Researcher: How does a nanobody grip a site where greasy side chains mix with lysines and a strand's backbone? The target is the quinol monooxygenase YgiN from Thermoactinomycetaceae.

Target: MNTHFGMYVKFTSHKGKRDLLVKELLTAAKNLQSIEGCLLYIINSSSSDENTVWVTEVWESPEAHKASLLLEESKAAIERAKNLIISVESIELSTIGGKGL

Starting nanobody: QVQLVESGGGLVQPGGSLRLSCAASGSISNILGVGWYRQAPGEQRESVASMFGNMAIDYADSVKGRFTISRDNAKNTVALQMNSLKPEDTAVYYCHAEKSVDEGLVDYWGQGTQVTVSS

In silico complex, binder last:
Amino acid sequence: MNTHFGMYVKFTSHKGKRDLLVKELLTAAKNLQSIEGCLLYIINSSSSDENTVWVTEVWESPEAHKASLLLEESKAAIERAKNLIISVESIELSTIGGKGL
Amino acid sequence: QVQLVESGGGLVQPGGSLRLSCAASGSISNILGVGWYRQAPGEQRESVASMFGNMAIDYADSVKGRFTISRDNAKNTVALQMNSLKPEDTAVYYCHAEKSVDEGLVDYWGQGTQVTVSS
């Protein structure tokens, strides 16, 4: 079974801005529907921390992920969202497999 | 506060390559954007390349395909690989960071490193 490039991305929003950040991340996810190299892009609100959003990402390869960074839609989404964000942290993973893939 | 220190500038012939590096230190936990700007004598400072987290990369049209920005989070460095250099790339290159604070985003700049491309 081929492994893929995975990421857990933690966004910390400014107080009161998490729902707006989720809206922008959902727009980004919609734009990724046509991107073959993106296998999974799931937005999750933290149940215990009202300022945290987690994104679960799986890409065919690190190169597919890097190519996505150049998309005009990605840049536009960031321009709308960057004032909502305190920090972004990520963990890179080798995705082995599982249900939903 | 954030301190940015550039290195890697110098004199190079047209068609040559250089690699710039920027080390960040200080209060760096909320740095969201990093990038490179340049300023030639008598010109306005212009964006060359920028990264926002692992979410977006933007290049100036004049450098697309020739320059590559990259980030090493373990070393808190950002690099600019400059290939196929032209005389019009001659400028002082500044490392740039955007840090999130309560009032929005605050910009930090390095002191700059000179890049000269001449035959």

Modeller: It has to cover nonpolar surface without stranding polar groups. All structures and outcomes here are computed, not measured. Numbering is sequential along each chain, and each step is compared with the reference, the best design so far.

Researcher: Take Gly53Tyr+Met55Ile+Ala56Ser in CDR2. Gly53 has no steady partner, Met55 lies against target Phe11, Ile78 and Val88, and Ala56 against target Lys75. Is the variant a predicted upgrade or downgrade?

Modeller: An upgrade, and the new reference. Tyr53 covers target Val88 and Glu89 and hydrogen-bonds to Ser90, including its backbone. Ile55 keeps methionine's partners, and Ser56 adds target Ser74. The new strand contacts may outweigh the nanobody's lost Asn54 hydrogen bonds, though no substitution is isolated.

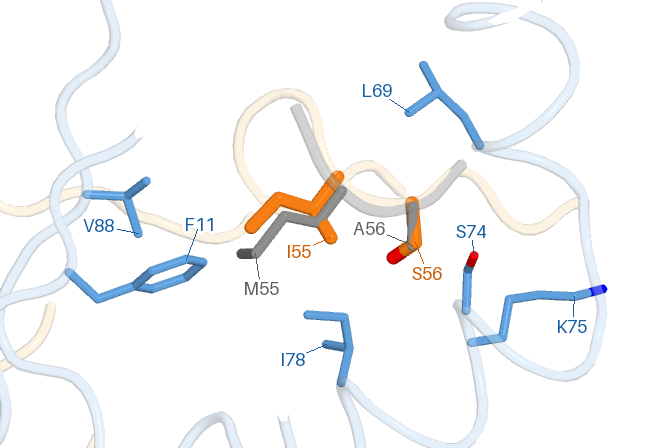
Met55Ile and Ala56Ser near target Phe11, Ser74 and Ile78, with old side chains gray, new ones orange and target residues blue. Each close-up shows one of several predicted models, with close polar atoms joined by dashes; a bond that most other predictions lack is treated as absent in the text.

Researcher: In Phe52Trp+Asn54Lys+Asp58Ser, Phe52 contacts target Ile78, Lys82 and Ile85, Asn54 now grazes His65 and Leu69, and Asp58 forms a salt bridge with Lys75. Is this predicted to be deleterious?

Modeller: No, advantageous, so it becomes the reference. Trp52 also reaches target Val88, and Lys54 pairs with Glu92, while Ser58 gives up the Lys75 bridge. Broader nonpolar coverage plausibly contributes.

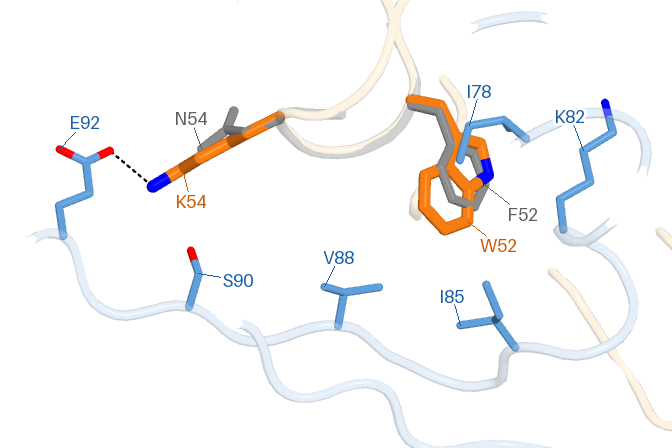
Phe52Trp and Asn54Lys near target Ile78, Val88 and Glu92.

Researcher: Consider Ser56Val+Ile57Phe+Leu105Trp. Ser56 skims target Ser74 and its surroundings. Ile57 contacts target Leu69 and Leu70, with a backbone-to-backbone hydrogen bond to Leu69. Leu105, in CDR3, rests on target Lys82 and Asn83. Is this expected to enhance or reduce affinity?

Modeller: Expected to reduce it greatly, with no reliable placement of the nanobody. Every side chain grows, so crowding is possible.

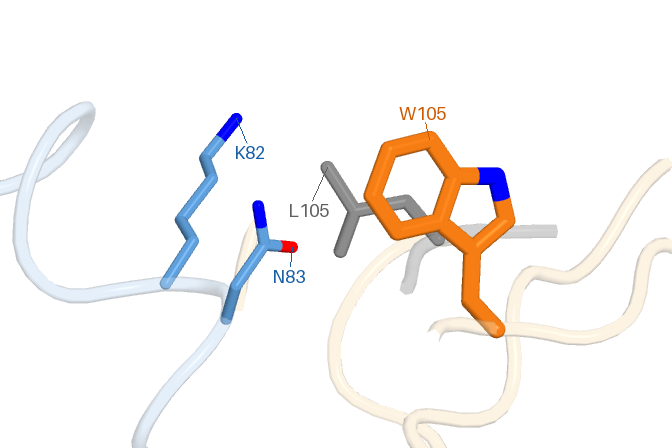
Leu105Trp beside target Lys82 and Asn83.

Researcher: What about Lys54Asn+Ile55Leu+Ser56Pro? Lys54 pairs with target Glu92, Ile55 contacts Phe11 and Ile78, and Ser56 skims Ser74. Upgrade or downgrade?

Modeller: A large predicted downgrade, without a trustworthy binding geometry. Proline may distort the loop, but the other substitutions could share the blame.

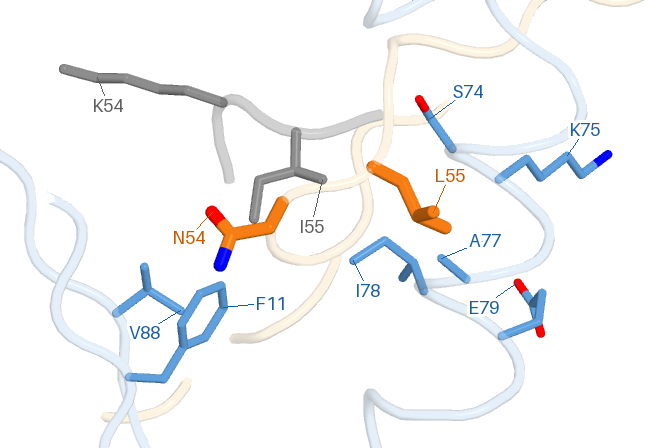
Ile55Leu and Lys54Asn laid onto the reference pose, near target Phe11, Ile78 and Val88.

Researcher: Tyr53 spans target Val88 to Ser90, hydrogen-bonding to the latter. Is Tyr53Val deleterious?

Modeller: Yes, in the prediction. Valine keeps only target Val88, probably because it lacks tyrosine's reach and hydroxyl.

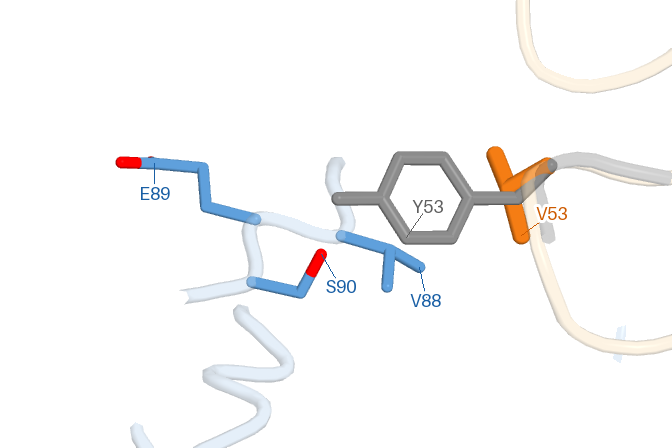
Tyr53Val beside target Val88, Glu89 and Ser90.

Researcher: Leu32, in CDR1, lies on target Ser87 and Val88. Should Leu32Gly enhance or reduce affinity?

Modeller: It is expected to reduce it. Glycine makes no steady contact, and the nanobody's Tyr53 shifts toward target Ile86 and Ser87, losing its Ser90 hydrogen bonds. Leucine seems to help position that ring.

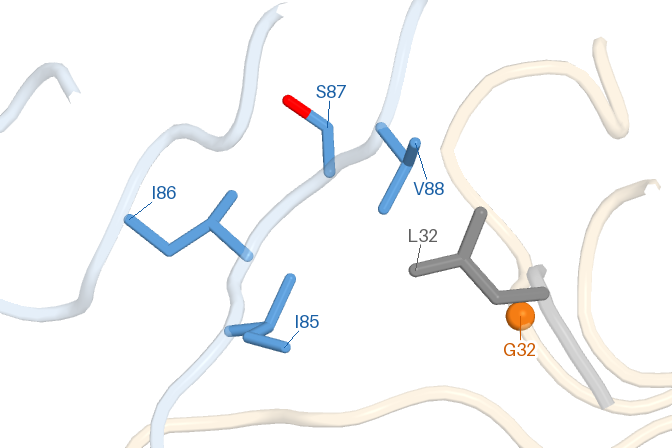
Leu32Gly beside target Ser87 and Val88.

Researcher: In Ser56Pro+Ser58Asp+Leu105Ile, the serines lightly touch the target around Lys75, and Leu105 rests on Lys82 and Asn83. Upgrade or downgrade?

Modeller: A large predicted downgrade. Pro56 and Ile105 make only glancing contact, Asp58 does not recover its salt bridge, and Lys54 loses target Glu92. Proline may be reshaping CDR2.

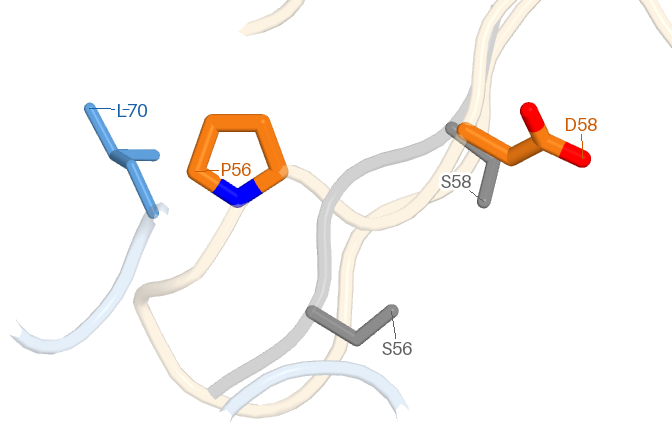
Ser56Pro and Ser58Asp near target Leu70, with the old binder laid onto the new pose.

Researcher: Ile28, in CDR1, has no steady target contact. Is Ile28Thr deleterious?

Modeller: No, it is predicted to be advantageous and joins the reference. Thr28 has no steady partner either. In CDR3, Ser100 gains contact with target Ile86 while Asp102 loses a hydrogen bond to His14. These contacts do not clearly explain the gain.

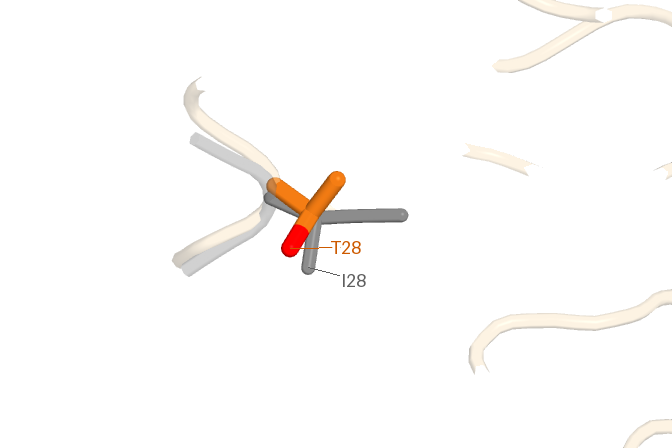
Ile28Thr, with no target residue close enough to draw.

Researcher: Trp52 covers target Ile78, Lys82, Ile85 and Val88. Is Trp52Phe expected to be enhancing or reducing?

Modeller: Expected to be reducing. Phenylalanine loses target Val88, as does the nanobody's Leu32. This isolates part of the second step and suggests that the larger ring fills this nonpolar patch better.

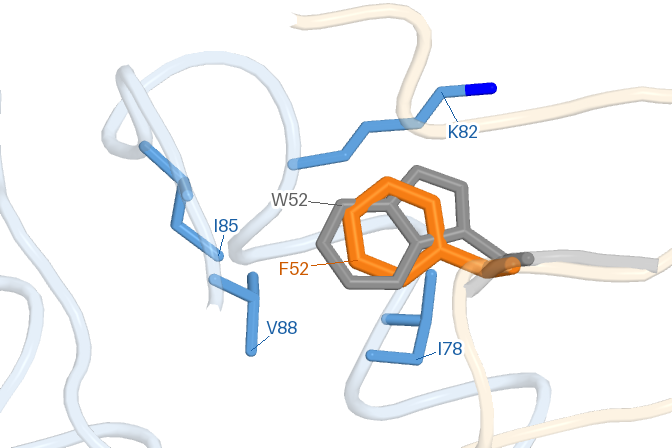
Trp52Phe among target Ile78, Lys82, Ile85 and Val88.

Researcher: Take Ile55Trp+Ser56Asp+Ser100Ile. Ile55 contacts target Phe11 and Ile78, and Ser56 meets Ser74. Ser100 touches target Ile86 and hydrogen-bonds to His14 and the Ile85 backbone. Upgrade or downgrade?

Modeller: A severe predicted downgrade, with no dependable pose. Tryptophan may overfill the space at 55, and isoleucine cannot supply serine's side-chain hydrogen bonds.

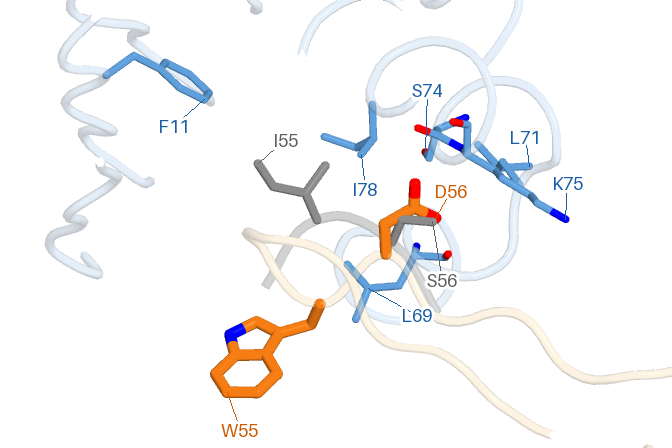
Ile55Trp and Ser56Asp laid onto the reference pose, near target Phe11, Ser74 and Ile78.

Researcher: In Trp52Lys+Lys54Gly+Leu105Thr, Trp52 covers the target's Ile78 patch, Lys54 now only grazes Glu92 and nearby residues, and Leu105 rests on Lys82 and Asn83. Is this deleterious?

Modeller: Yes, strongly so in the prediction, which leaves the docking unresolved. One likely cost is putting a positive charge on a greasy patch beside target Lys82.

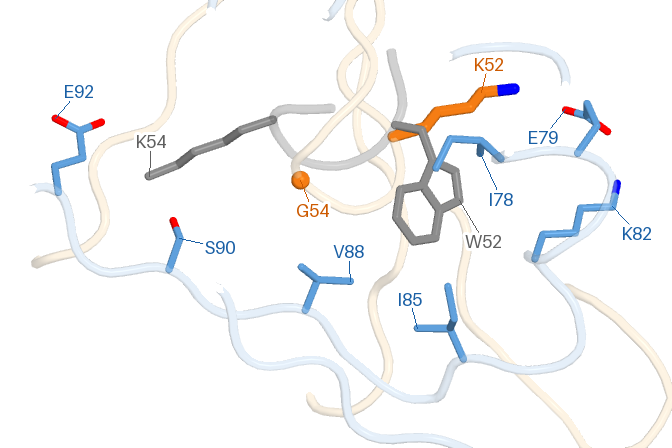
Trp52Lys and Lys54Gly near target Ile78, Lys82 and Glu92.

Researcher: Ile57 contacts target Leu69 and Leu70 and bonds to the Leu69 backbone. Is Ile57Asn enhancing or reducing?

Modeller: Expected to be reducing. The backbone bond survives, but contact with target Leu70 goes. A polar amide probably suits these leucines poorly.

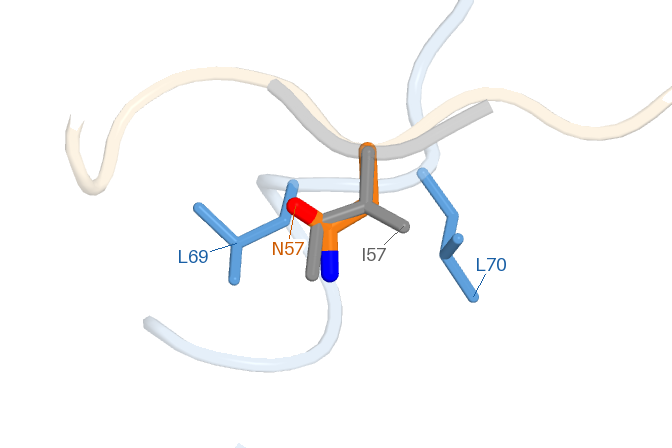
Ile57Asn beside target Leu69 and Leu70.

Researcher: Lys54 grazes target His65, Leu69, Ser90 and Glu92. Is Lys54Gly alone an upgrade or a downgrade?

Modeller: A large predicted downgrade. Glycine still skims target His65 and Leu69, but the nanobody's Asn30, Leu32 and Tyr53 all lose contacts along the strand. Lysine's own light contacts hardly explain this; glycine may loosen the loop.

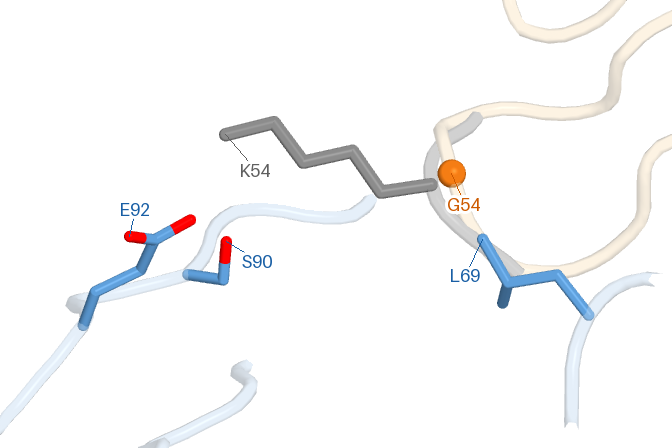
Lys54Gly near target Leu69, Ser90 and Glu92.

Researcher: Tyr53Gly+Lys54Asn+Leu105Ile replaces the ring on target Val88 to Ser90, the lysine near Glu92, and the leucine on Lys82 and Asn83. Is it deleterious?

Modeller: Yes, predicted to be deleterious. Gly53 has no steady partner, Asn54 touches only lightly, and Ile105 keeps leucine's contacts. The missing tyrosine is the likeliest cause.

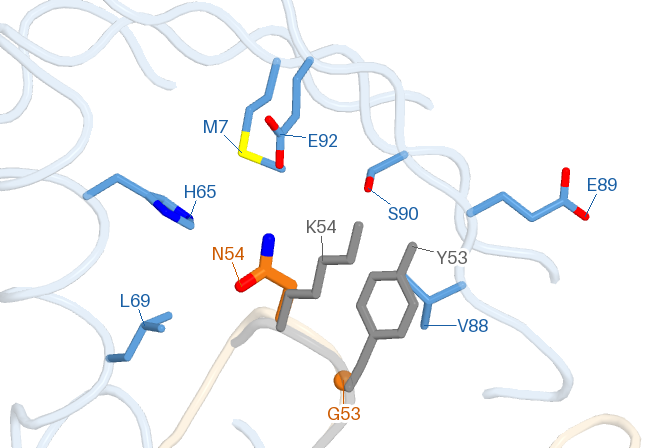
Tyr53Gly and Lys54Asn near target His65, Val88, Ser90 and Glu92.

Researcher: In Tyr53Arg+Ile55Tyr+Leu105Phe, the old residues contact the target's Ser90 strand, its Phe11 and Ile78, and its Lys82 and Asn83, respectively. Enhancing or reducing?

Modeller: Expected to be sharply reducing, with no credible arrangement of the complex. Losing the ring at 53 or adding bulk elsewhere could be responsible.

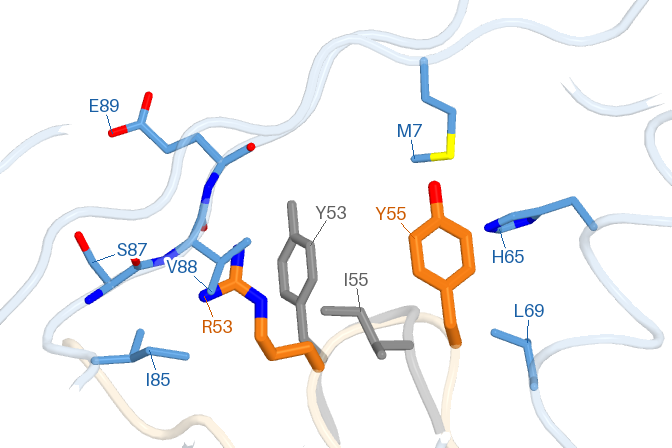
Tyr53Arg and Ile55Tyr laid onto the reference pose, near target Leu69, Val88 and Glu89.

Researcher: Consider Asn30Asp+Ser56Asn+Gly104Arg. Asn30 touches target Ile86, Ser56 meets Ser74, and Gly104 has no steady partner. Upgrade or downgrade?

Modeller: A large predicted downgrade, and the placement is uncertain. New charges or a larger residue at 56 might interfere, but their effects cannot be separated.

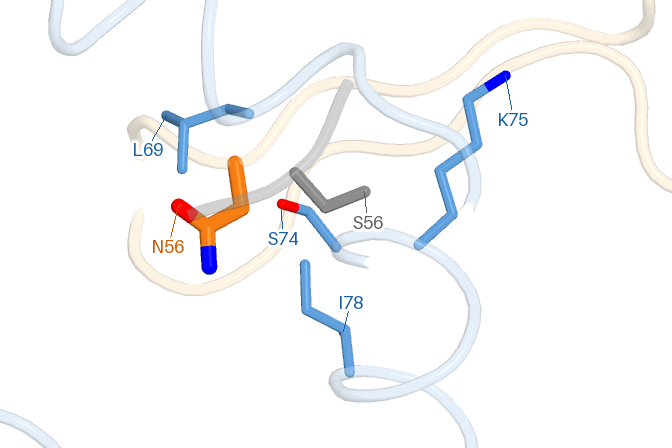
Ser56Asn near target Leu69, Ser74, Lys75 and Ile78.

Researcher: Tyr53Ser replaces the ring lying along target Val88 to Ser90 but keeps a hydroxyl. Is it deleterious?

Modeller: Yes, heavily, and the prediction settles on no pose. A hydroxyl without the ring's reach seems insufficient. Size alone cannot explain the severity, since the Gly53 combination suffers less.

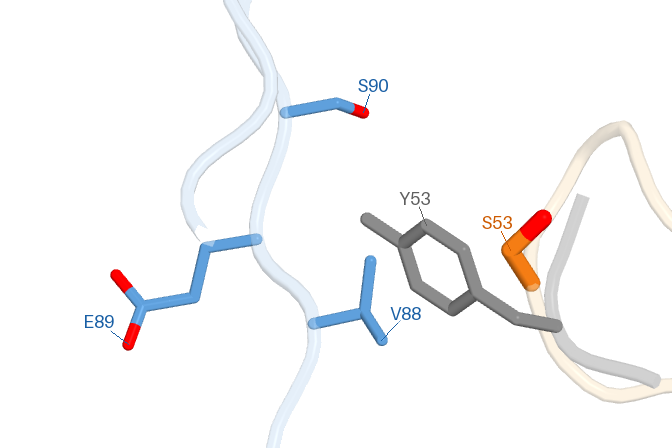
Tyr53Ser beside target Val88, Glu89 and Ser90.

Researcher: In Asn30Ile+Tyr53Ile+Ser56Gln, the old residues meet target Ile86, Val88 to Ser90, and Ser74, respectively. Enhancing or reducing?

Modeller: Expected to be strongly reducing, with no convincing docked structure. Isoleucine cannot reproduce tyrosine's side-chain hydrogen bonding, and glutamine may crowd the target helix.

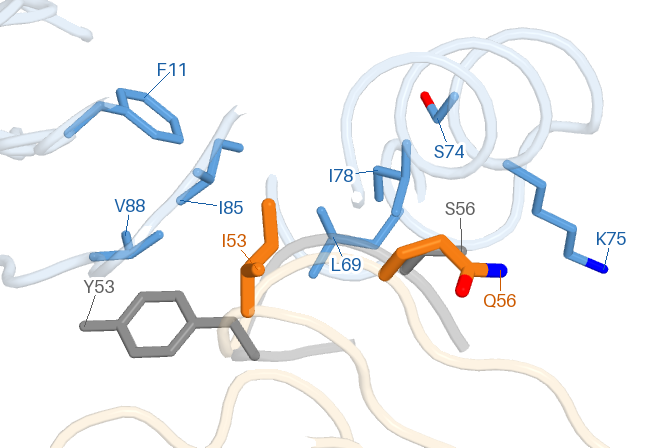
Tyr53Ile and Ser56Gln near target Ser74, Ile78 and Val88.

Researcher: Ile57 sits against target Leu69 and Leu70, with its backbone bond to Leu69. Is Ile57Leu an upgrade or a downgrade?

Modeller: Neither; it is a predicted sideways move, and the reference stays. Leucine keeps the bond and the Leu69 contact but loses target Leu70. Asparagine loses that too, so its penalty more likely reflects polarity.

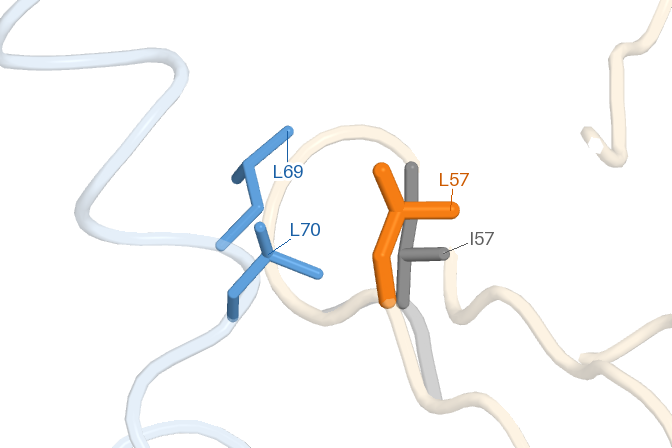
Ile57Leu beside target Leu69 and Leu70.

Researcher: Which design is best overall?

Modeller: The one carrying Ile28Thr+Phe52Trp+Gly53Tyr+Asn54Lys+Met55Ile+Ala56Ser+Asp58Ser. It is predicted to bind far better than the start, with a confidently modelled interface.

Final nanobody: QVQLVESGGGLVQPGGSLRLSCAASGSTSNILGVGWYRQAPGEQRESVASMWYKISISYADSVKGRFTISRDNAKNTVALQMNSLKPEDTAVYYCHAEKSVDEGLVDYWGQGTQVTVSS

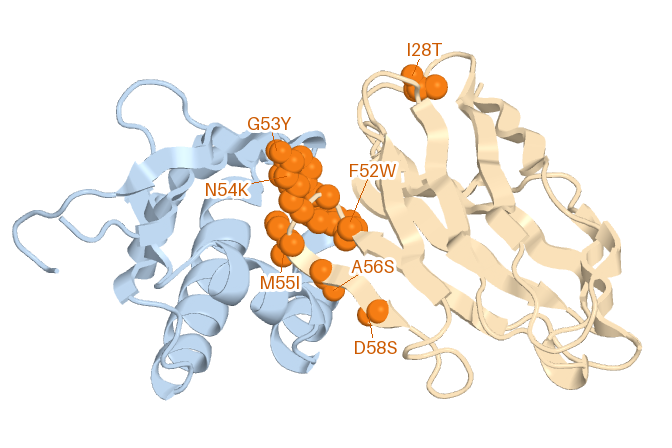
The final complex, with the target pale blue, the binder pale orange and side chains that differ from the start as orange spheres.

Researcher: What does this target want from a binder?

Modeller: The predictions favor an interface centered on CDR2: tryptophan at 52 over target Ile78, Lys82, Ile85 and Val88, and tyrosine at 53 reaching Ser90, supported by Leu32. They favor an aliphatic residue at 57 against target Leu69, lysine over glycine at 54 and, for unclear reasons, threonine at 28.

Ile55 against target Phe11, a small Ser56, and CDR3's Ser100 and Leu105 are worth keeping, though they are changed only in combinations. The nanobody's Glu98 salt bridge to target Lys82 is present in both the starting and final designs, but untested. The predictions argue against shrinking 32, 52 or 53, putting a polar amide at 57 and, less certainly, placing proline at 56 or extra bulk at 55 and 56.